Side chains at the interface of a minibinder and Mini-ribonuclease 3

The starting design is a helical minibinder of 91 residues that lies against Mini-ribonuclease 3 from Lachnospiraceae, touching it with its first and second helices. Every structure and binding outcome here comes from computation, and nothing has been measured.

Target sequence: MEEILDFLLKSFDIEKKEAREFSPLVLAYVGDAVYELIIRSILVSRGNRPVNKLNKDATSLVKAGAQADIIKLLKPELNEEEFVIFKRGRNSSPHTMAKNASMSDYKYATGFESLIGFLYLDNQFERALELVRLGLDRYLENEDIGVKIYE

Starting binder sequence: MSEELFQLFSTIYNQLANLLDDAEAAGDQQRIAAAQEGIRLANEAFQTDDSDPARRYALLEQVLEINRNAGLSDELDRTLQRAMAIVRREM

Computed backbone of the complex, before any changes:
């Protein structure tokens, strides 16, 4: 099955590069957008609600602290390659951070986004969805969060 | 905080996170707990307002003590001492 990335690259006459060749922060740059797209798509598909409510729920799942908690719950499920990619992202040297941010949360979130970006750019989008599904299930079960993404 | 101190905090986090990974792989519950507490305290030190370097220093000192008591890492010991020296100059 042709992945969305392959169709995108063909449409713009761009040769595909090996996902492993991108730096961890470039992978996180892509993964940030991919993860948010997944979350927003799930939330809007559950119901046509006011945008401010959709944004509040999305923010609760995409903020650095939530991503950090999710990836910590996912660590046992990562295969060897996935763990290496995550670790390289987590161990990256940030250039700036928001003044109220947890350094630990930021680094773990960056690792998570690097992993999601890698899976997308490596044509493993189904695996990215599998991990996001599993991570959200565990996160929502372990946290008393009022966000409903299942019924 | 200065760029140098910011990067030392980043290094401290990487060293502690790697120690936690190693402890988890070994099933070493005491090292897991030590690394987790070190991360928590390092984060609190990072988030301490620059106007309170004494609190930041005391928190880093606790991380250093955890590292030494658990025998976690000589490399982490050196990184912590470098960060503490910078913070002390602000006191």
């Amino acid at each position: 099955m042709e992945e969305i990335l392959d169709f995108l690259l063909k449409s713009f006459d761009i040769e595909k590069k090996e996902a492993r060749e991108f730096s961890p922060l470039v992978l996180a740059y892509v993964g940030d957008a991919v993860y948010e797209l997944i979350i927003r798509s799930i939330l809007v598909s559950r119901g046509n609600r006011p945008v401010n409510k959709l944004n509040k729920d999305a923010t609760s799942l995409v903020k650095a602290g939530a991503q950090a908690d999710i990836i910590k719950l996912l660590k046992p499920e990562l295969n060897e390659e996935e763990f290496v990619i995550f670790k390289r992202g987590r161990n990256s040297s940030p250039h700036t951070m928001a003044k109220n941010a947890s350094m630990s949360d930021y680094k773990y979130a960056t690792g998570f986004e690097s992993l999601i970006g890698f899976l997308y750019l490596d044509n493993q989008f189904e695996r990215a969805l599998e991990l996001v599904r599993l991570g959200l299930d565990r996160y929502l079960e372990n946290e008393d969060i009022g966000v409903k993404i299942y019924e | 905080m200065s760029e140098e101190l910011f990067q030392l905090f980043s290094t401290i986090y990487n060293q502690l996170a790697n120690l936690l990974d190693d402890a988890e792989a070994a099933g070493d519950q005491q090292r897991i707990a030590a690394a987790q507490e070190g991360i928590r305290l390092a984060n609190e030190a990072f988030q301490t307002d620059d106007s309170d370097p004494a609190r930041r220093y005391a928190l880093l000192e606790q991380v250093l003590e955890i590292n030494r008591n658990a025998g976690l890492s000589d490399e982490l010991d050196r990184t912590l001492q470098r960060a503490m020296a910078i913070v002390r100059r602000e006191m």

At one end of helix 1, the binder's D21 and E24 form salt bridges with target K75, and D21 also pairs with target R90. In the middle, the binder's S10, N14 and N18 hydrogen bond to a polar patch made of target R90, N91 and K107. Toward the other end, the binder's F6 and, from helix 2, F46 rest on target M97 and M103, beside a long target loop running from S92 to S102.

Each step makes substitutions in the template, meaning the best design so far, and is compared with it. Only an improvement replaces the template.

Step 1. What does N14F+L20I, both in helix 1, do to the starting design?

Prediction: It gives a poorer predicted binder. N14 hydrogen bonds to target K107 and the backbone of target N91, whereas F14 only packs against N91. I20 gives up the faint touch of L20 on target Y108. A ring that cannot make those hydrogen bonds is the likelier cost, though the pair is not separated.

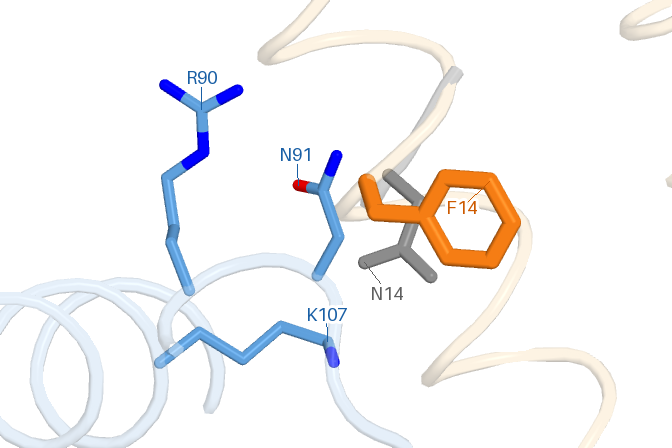
N14F near target R90, N91 and K107, with the old side chain gray, the new one orange and target residues blue. Here and below, any dashes link polar atoms that lie close in one sampled model; only those that persist from model to model count as bonds in the text.

Step 2. How does the design fare with F9W+S10K in helix 1?

Prediction: This is a much poorer predicted binder. W9 packs on target M103, which F9 only grazes. K10 lies against target S93 and M103 but lacks the serine's hydrogen bond to target K107, and the binder's F6 leaves target P94. A positive charge near K107 may be unwelcome, or the added bulk may crowd the site.

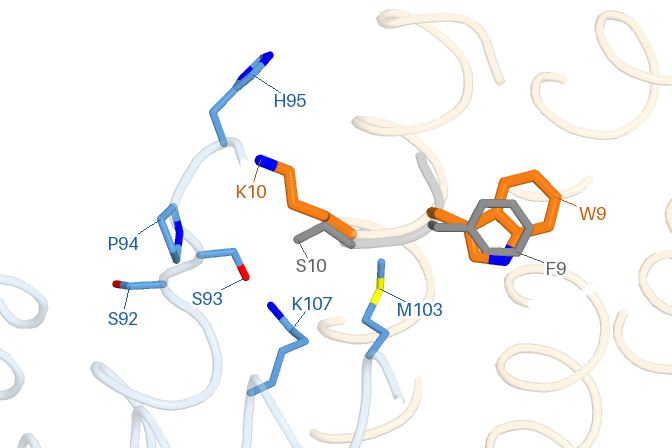
S10K and F9W with target S93, P94, M103 and K107.

Step 3. What follows from F6Y+F46R, in helices 1 and 2?

Prediction: The result is a poorer predicted binder. Y6 keeps the phenylalanine's packing and adds a hydrogen bond to the backbone of target T96. R46 bonds to the backbone of target A98 and A101 but leaves target M97, while the binder's Q47 loses its bond to target N100. The new polar contacts may not repay the loss of nonpolar cover on the methionine.

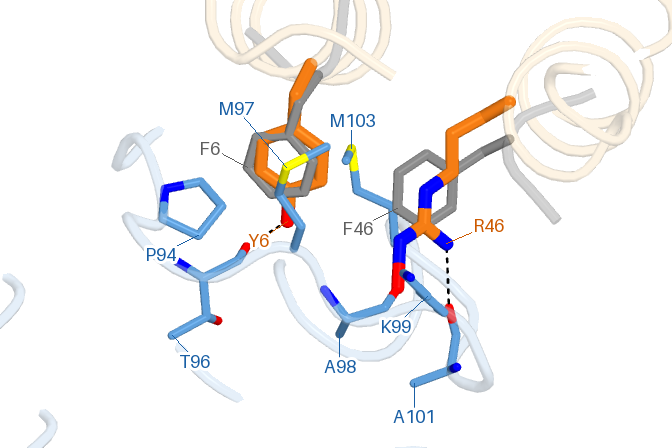
F6Y and F46R with target T96, M97, A98, A101 and M103.

Step 4. What is the effect of N43D in helix 2?

Prediction: It makes a better predicted binder and becomes the template. N43 only brushes target S102, M103 and S104. D43 packs against S102 and hydrogen bonds to it, as well as to the backbone of M103 and S104. These residues lie where a target helix begins, and a carboxylate suits the exposed backbone NH groups of such a turn, so the aspartate probably caps that helix.

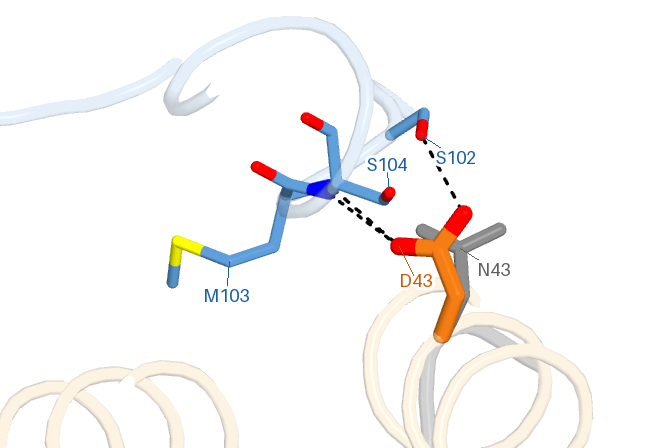
N43D beside target S102, M103 and S104.

Step 5. How does F6H+D21Y, at opposite ends of helix 1, compare?

Prediction: A much poorer predicted binder results. In the template, F6 packs on target P94, M97 and M103, and D21 pairs with target K75 and R90. The variant cannot be placed reliably on the target, so its contacts are unknown. A more polar ring and a lost negative charge could each contribute.

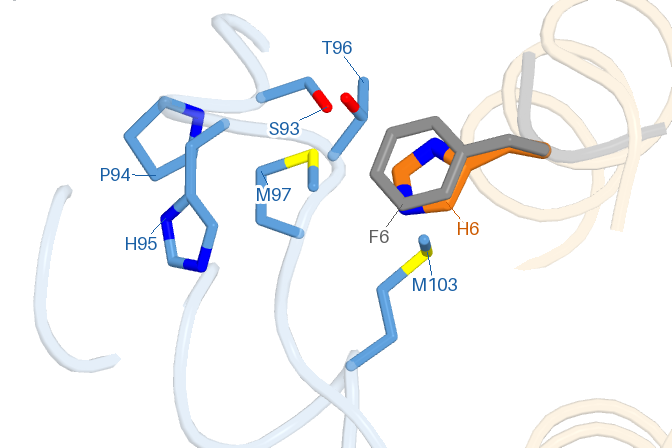
F6H with target P94, M97 and M103.

Step 6. What happens with N69D in helix 3?

Prediction: The variant is about as good a predicted binder as the template, which stays. Neither side chain keeps a contact with the target, so the added charge has no evident partner there.

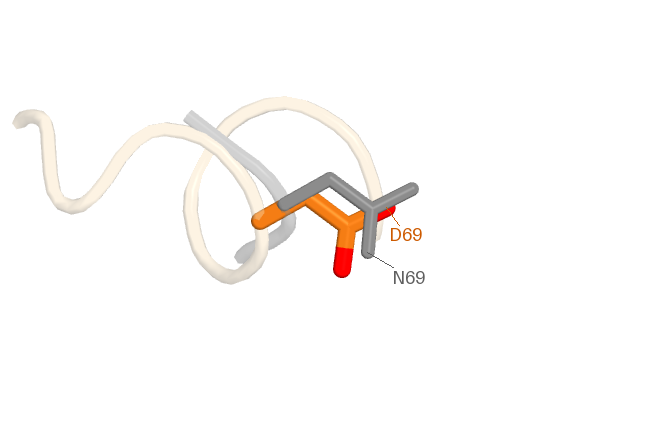
N69D, with no target residue close enough to draw.

Step 7. What comes of F6M+N14Q in helix 1?

Prediction: Together they make a poorer predicted binder. M6 merely grazes target M103, where the ring of F6 spans target P94, M97 and M103. Q14 still packs on target N91 but bonds to neither its backbone nor target K107. Both substitutions look conservative, yet the losses suggest that shape and reach matter as well as chemical class.

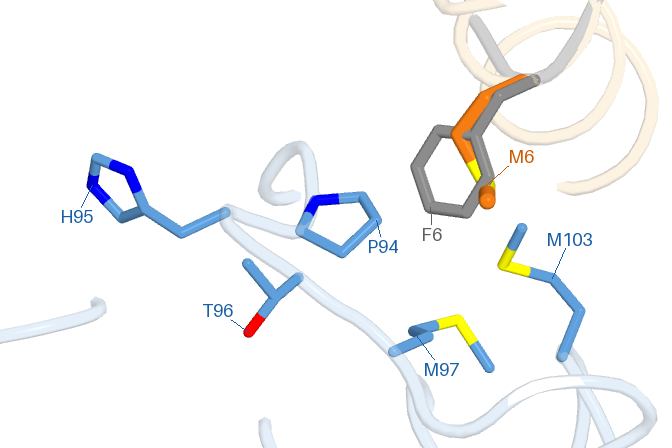
F6M with target P94, M97 and M103.

Step 8. Where does E24K+F46Y, in helices 1 and 2, leave the design?

Prediction: It leaves a poorer predicted binder. K24 cannot make the salt bridge that E24 forms with target K75, and it brings like charges to the same region. Y46 holds on to target M103 but not M97, and the binder's D21 comes away from target F83. Either substitution could account for the decline.

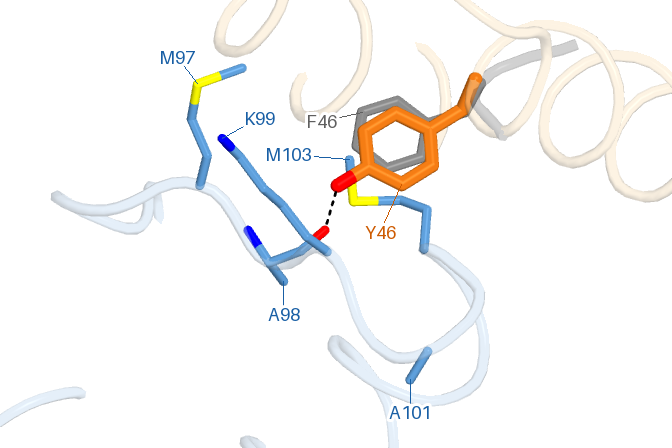
F46Y with target M97 and M103.

Step 9. What does Q30A in helix 2 do?

Prediction: Predicted binding is essentially unchanged, and the template is kept. Neither glutamine nor alanine has a steady target contact here, so trimming the side chain takes nothing evident from the interface.

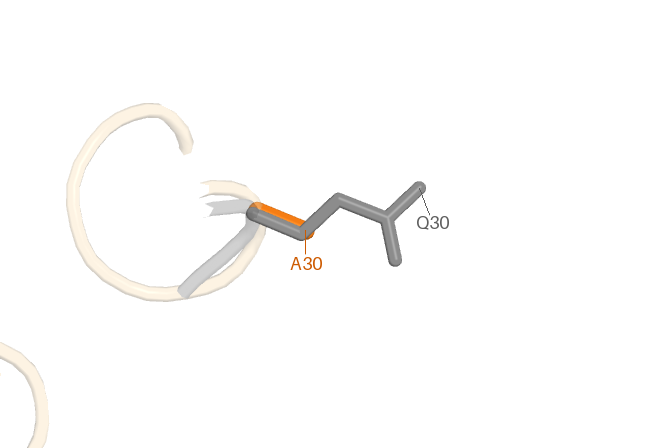
Q30A, with no target residue near enough to show.

Step 10. How does A17Y+D21T, a turn apart in helix 1, turn out?

Prediction: The design becomes a much poorer predicted binder. Y17 keeps the alanine's contact with target R90, adds packing on target Y108 and hydrogen bonds to target S104. T21, however, hardly reaches R90 and loses the aspartate's salt bridges to target K75 and R90, and the binder's N18 also lets go of R90. Losing the charge plausibly outweighs the new contacts, although the bulky tyrosine may share the blame.

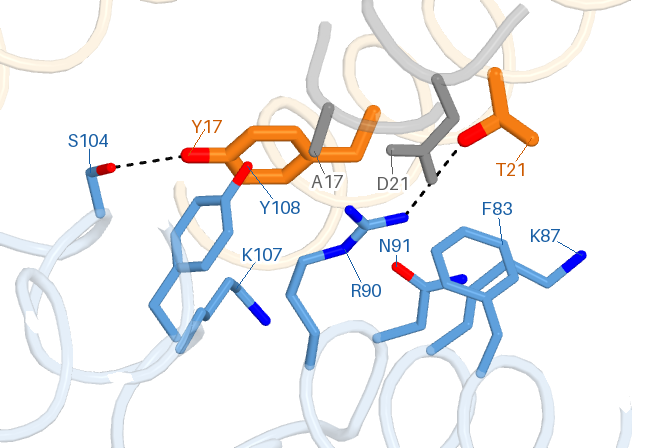
A17Y and D21T with target F83, R90, S104 and Y108.

Step 11. What is the outcome of E24L+D43T, in helices 1 and 2?

Prediction: This pair yields a much poorer predicted binder. L24 drops the salt bridge to target K75, and T43 keeps none of the aspartate's bonds to target S102, M103 and S104. The binder's Q47 also slips off target N100 and A101. Step 4 suggests that losing D43 is an important part of the cost.

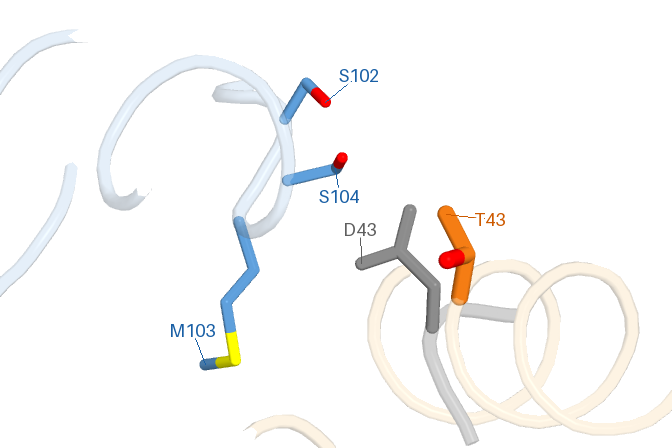
D43T beside target S102, M103 and S104.

Step 12. How does the template respond to F6W+N14K in helix 1?

Prediction: The variant is a poorer predicted binder. W6 covers target M97 and M103 but, despite its size, misses target P94. K14 packs on target N91 without the asparagine's hydrogen bonds, and it puts a positive charge near target R90 and K107. Both sites seem to fit less well, in unknown proportion.

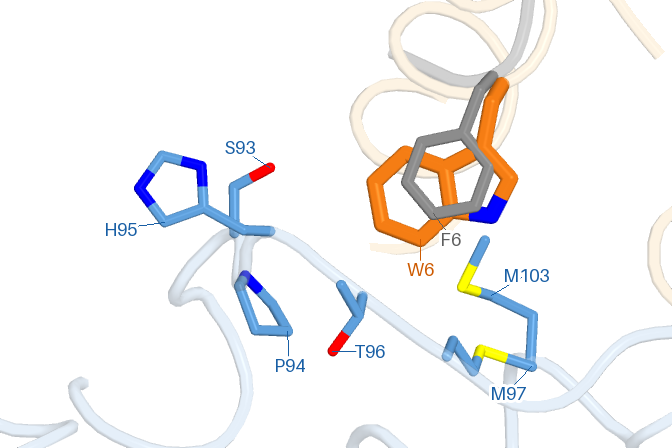
F6W with target P94, M97 and M103.

Step 13. What does F9L+A17M in helix 1 bring?

Prediction: It gives a comparable predicted binder, so the template stands. L9 loses the light touch of F9 on target M103. M17 reaches beyond target R90 to pack on target K107 and Y108 too. Position 17 appears to have room for a longer, flexible side chain, but the extra packing brings no net gain in this pair.

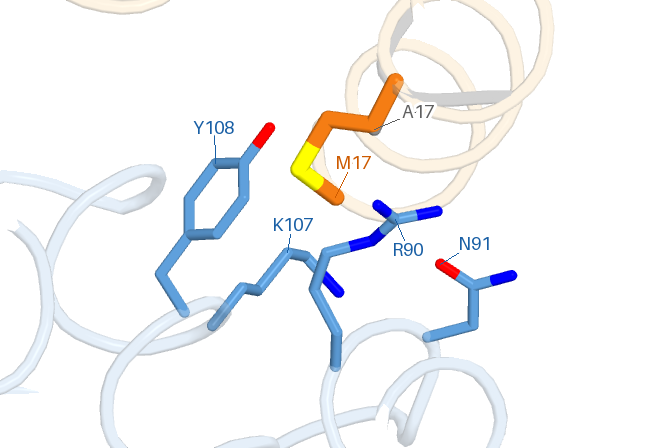
A17M with target R90, K107 and Y108.

Step 14. What about Q62R in helix 3?

Prediction: The design is neither a better nor a poorer predicted binder, and the substitution is not kept. Like the glutamine, R62 makes no lasting contact with the target, which probably explains why its charge matters so little.

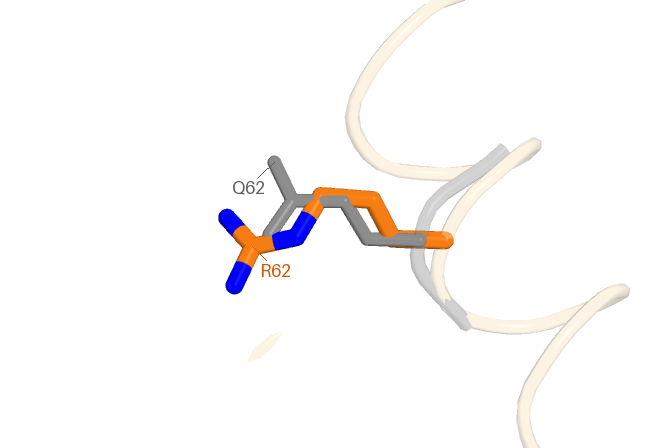
Q62R, with no target residue within drawing range.

Step 15. What results from F6E+N14L in helix 1?

Prediction: Out comes a much poorer predicted binder. E6 leaves target P94 and only skims target M97 and M103, offering a charge to a nonpolar patch. L14 makes the opposite mismatch, resting on target N91 with no way to bond to it or to target K107. The binder's F9 gains packing on M103, apparently too little to compensate.

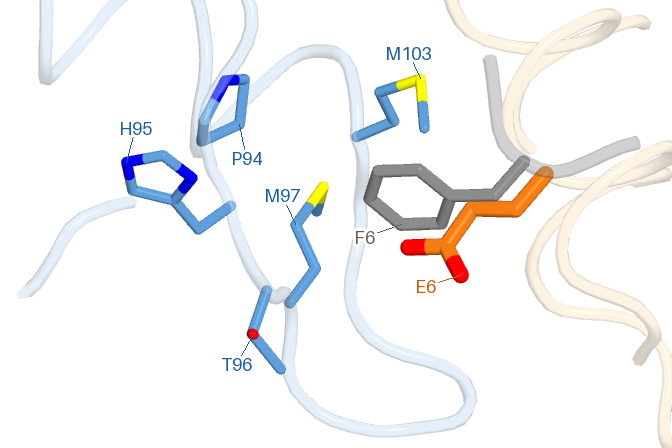
F6E with target P94, M97 and M103.

Step 16. How does S10I in helix 1 perform?

Prediction: It is much the same as a predicted binder, and the template keeps serine. I10 trades the hydrogen bond to target K107 for packing on target S93, P94 and M103, while the binder's F6 loses P94. Those two losses also occur in step 2, so the large drop there more likely reflects the lysine itself or the tryptophan beside it.

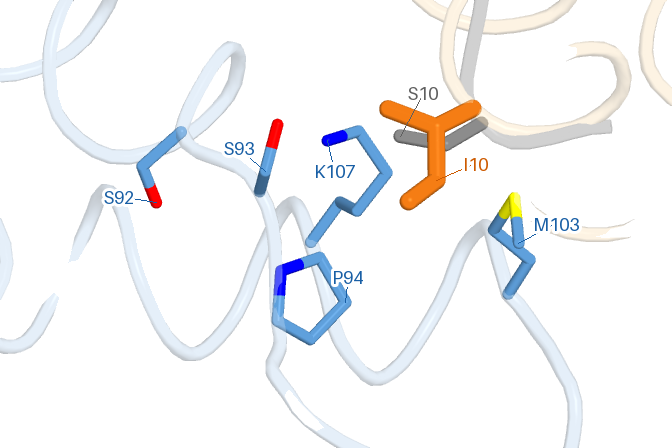
S10I with target S93, P94, M103 and K107.

Step 17. What does N14D in helix 1 change?

Prediction: The variant is on a par with the template as a predicted binder and is not carried forward. D14 still packs on target N91 and forms a salt bridge with target K107, but loses the bond to the N91 backbone. These changes may cancel. Unlike F14, Q14, K14 and L14, aspartate keeps both the asparagine's shape and a link to K107.

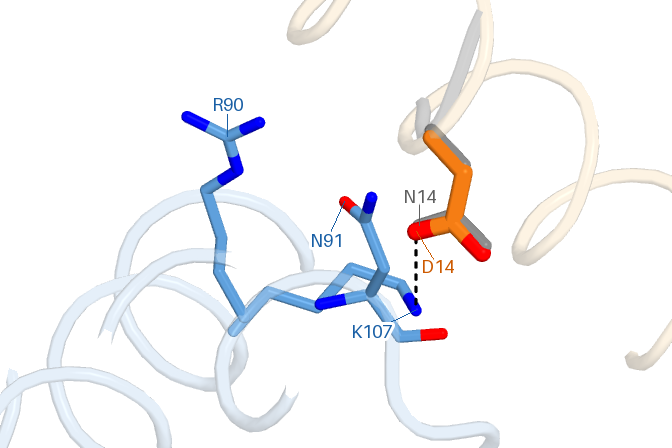
N14D with target R90, N91 and K107.

Step 18. What is the effect of Y13L+N69D, in helices 1 and 3?

Prediction: This is a better predicted binder, and it becomes the template. L13 keeps the tyrosine's packing on target M103 and K107 but leaves target S104. The binder's D43 now packs on S104, and its F9 and S10 pack on M103. D69 has no steady target contact and makes little difference alone in step 6, so Y13L is the likely cause, perhaps because a smaller side chain lets its neighbours settle closer.

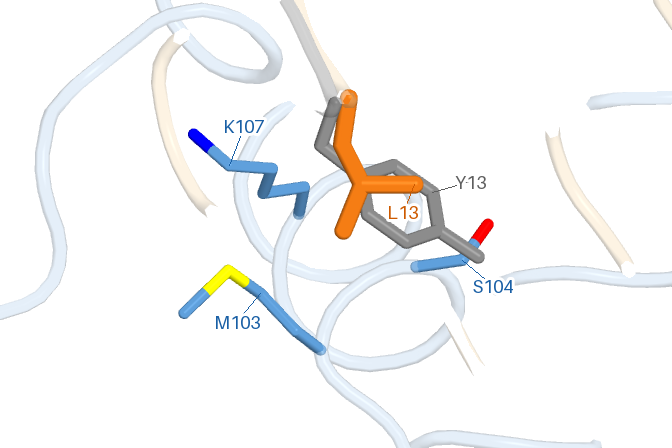
Y13L with target M103, S104 and K107.

The best design overall carries Y13L+N43D+N69D. It is a much better predicted binder than the starting design, and its interface is modelled with confidence.

Final binder sequence: MSEELFQLFSTILNQLANLLDDAEAAGDQQRIAAAQEGIRLADEAFQTDDSDPARRYALLEQVLEINRDAGLSDELDRTLQRAMAIVRREM

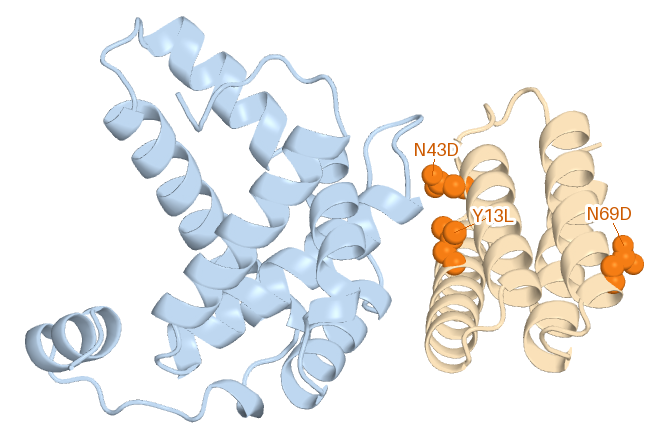
The whole final complex, with the target pale blue, the binder pale orange and the side chains that differ from the start as orange spheres.

The predictions favor a binder that matches each patch of this target in kind. The clearest preference is for aspartate at binder position 43, facing the start of the target helix at S102 to S104. Around target P94, M97 and M103, they favor phenylalanines at binder positions 6 and 46, with leucine rather than tyrosine at 13. They also favor a short asparagine or aspartate at 14 for target N91 and K107, and acidic residues at 21 and 24 for target K75 and R90. The support for positions 6, 21, 24 and 46, and against other residues at 14, comes from paired substitutions, so their individual weights are uncertain.

Binder position 10 tolerates isoleucine and 17 appears to tolerate methionine, while the substitutions at 30, 62 and 69 matter little alone. The predictions argue against removing the interface acids, setting lysines near the target's basic residues, or placing charges on its methionine patch. Added contacts do not reliably make a better predicted binder, especially when well-matched ones are lost along the way.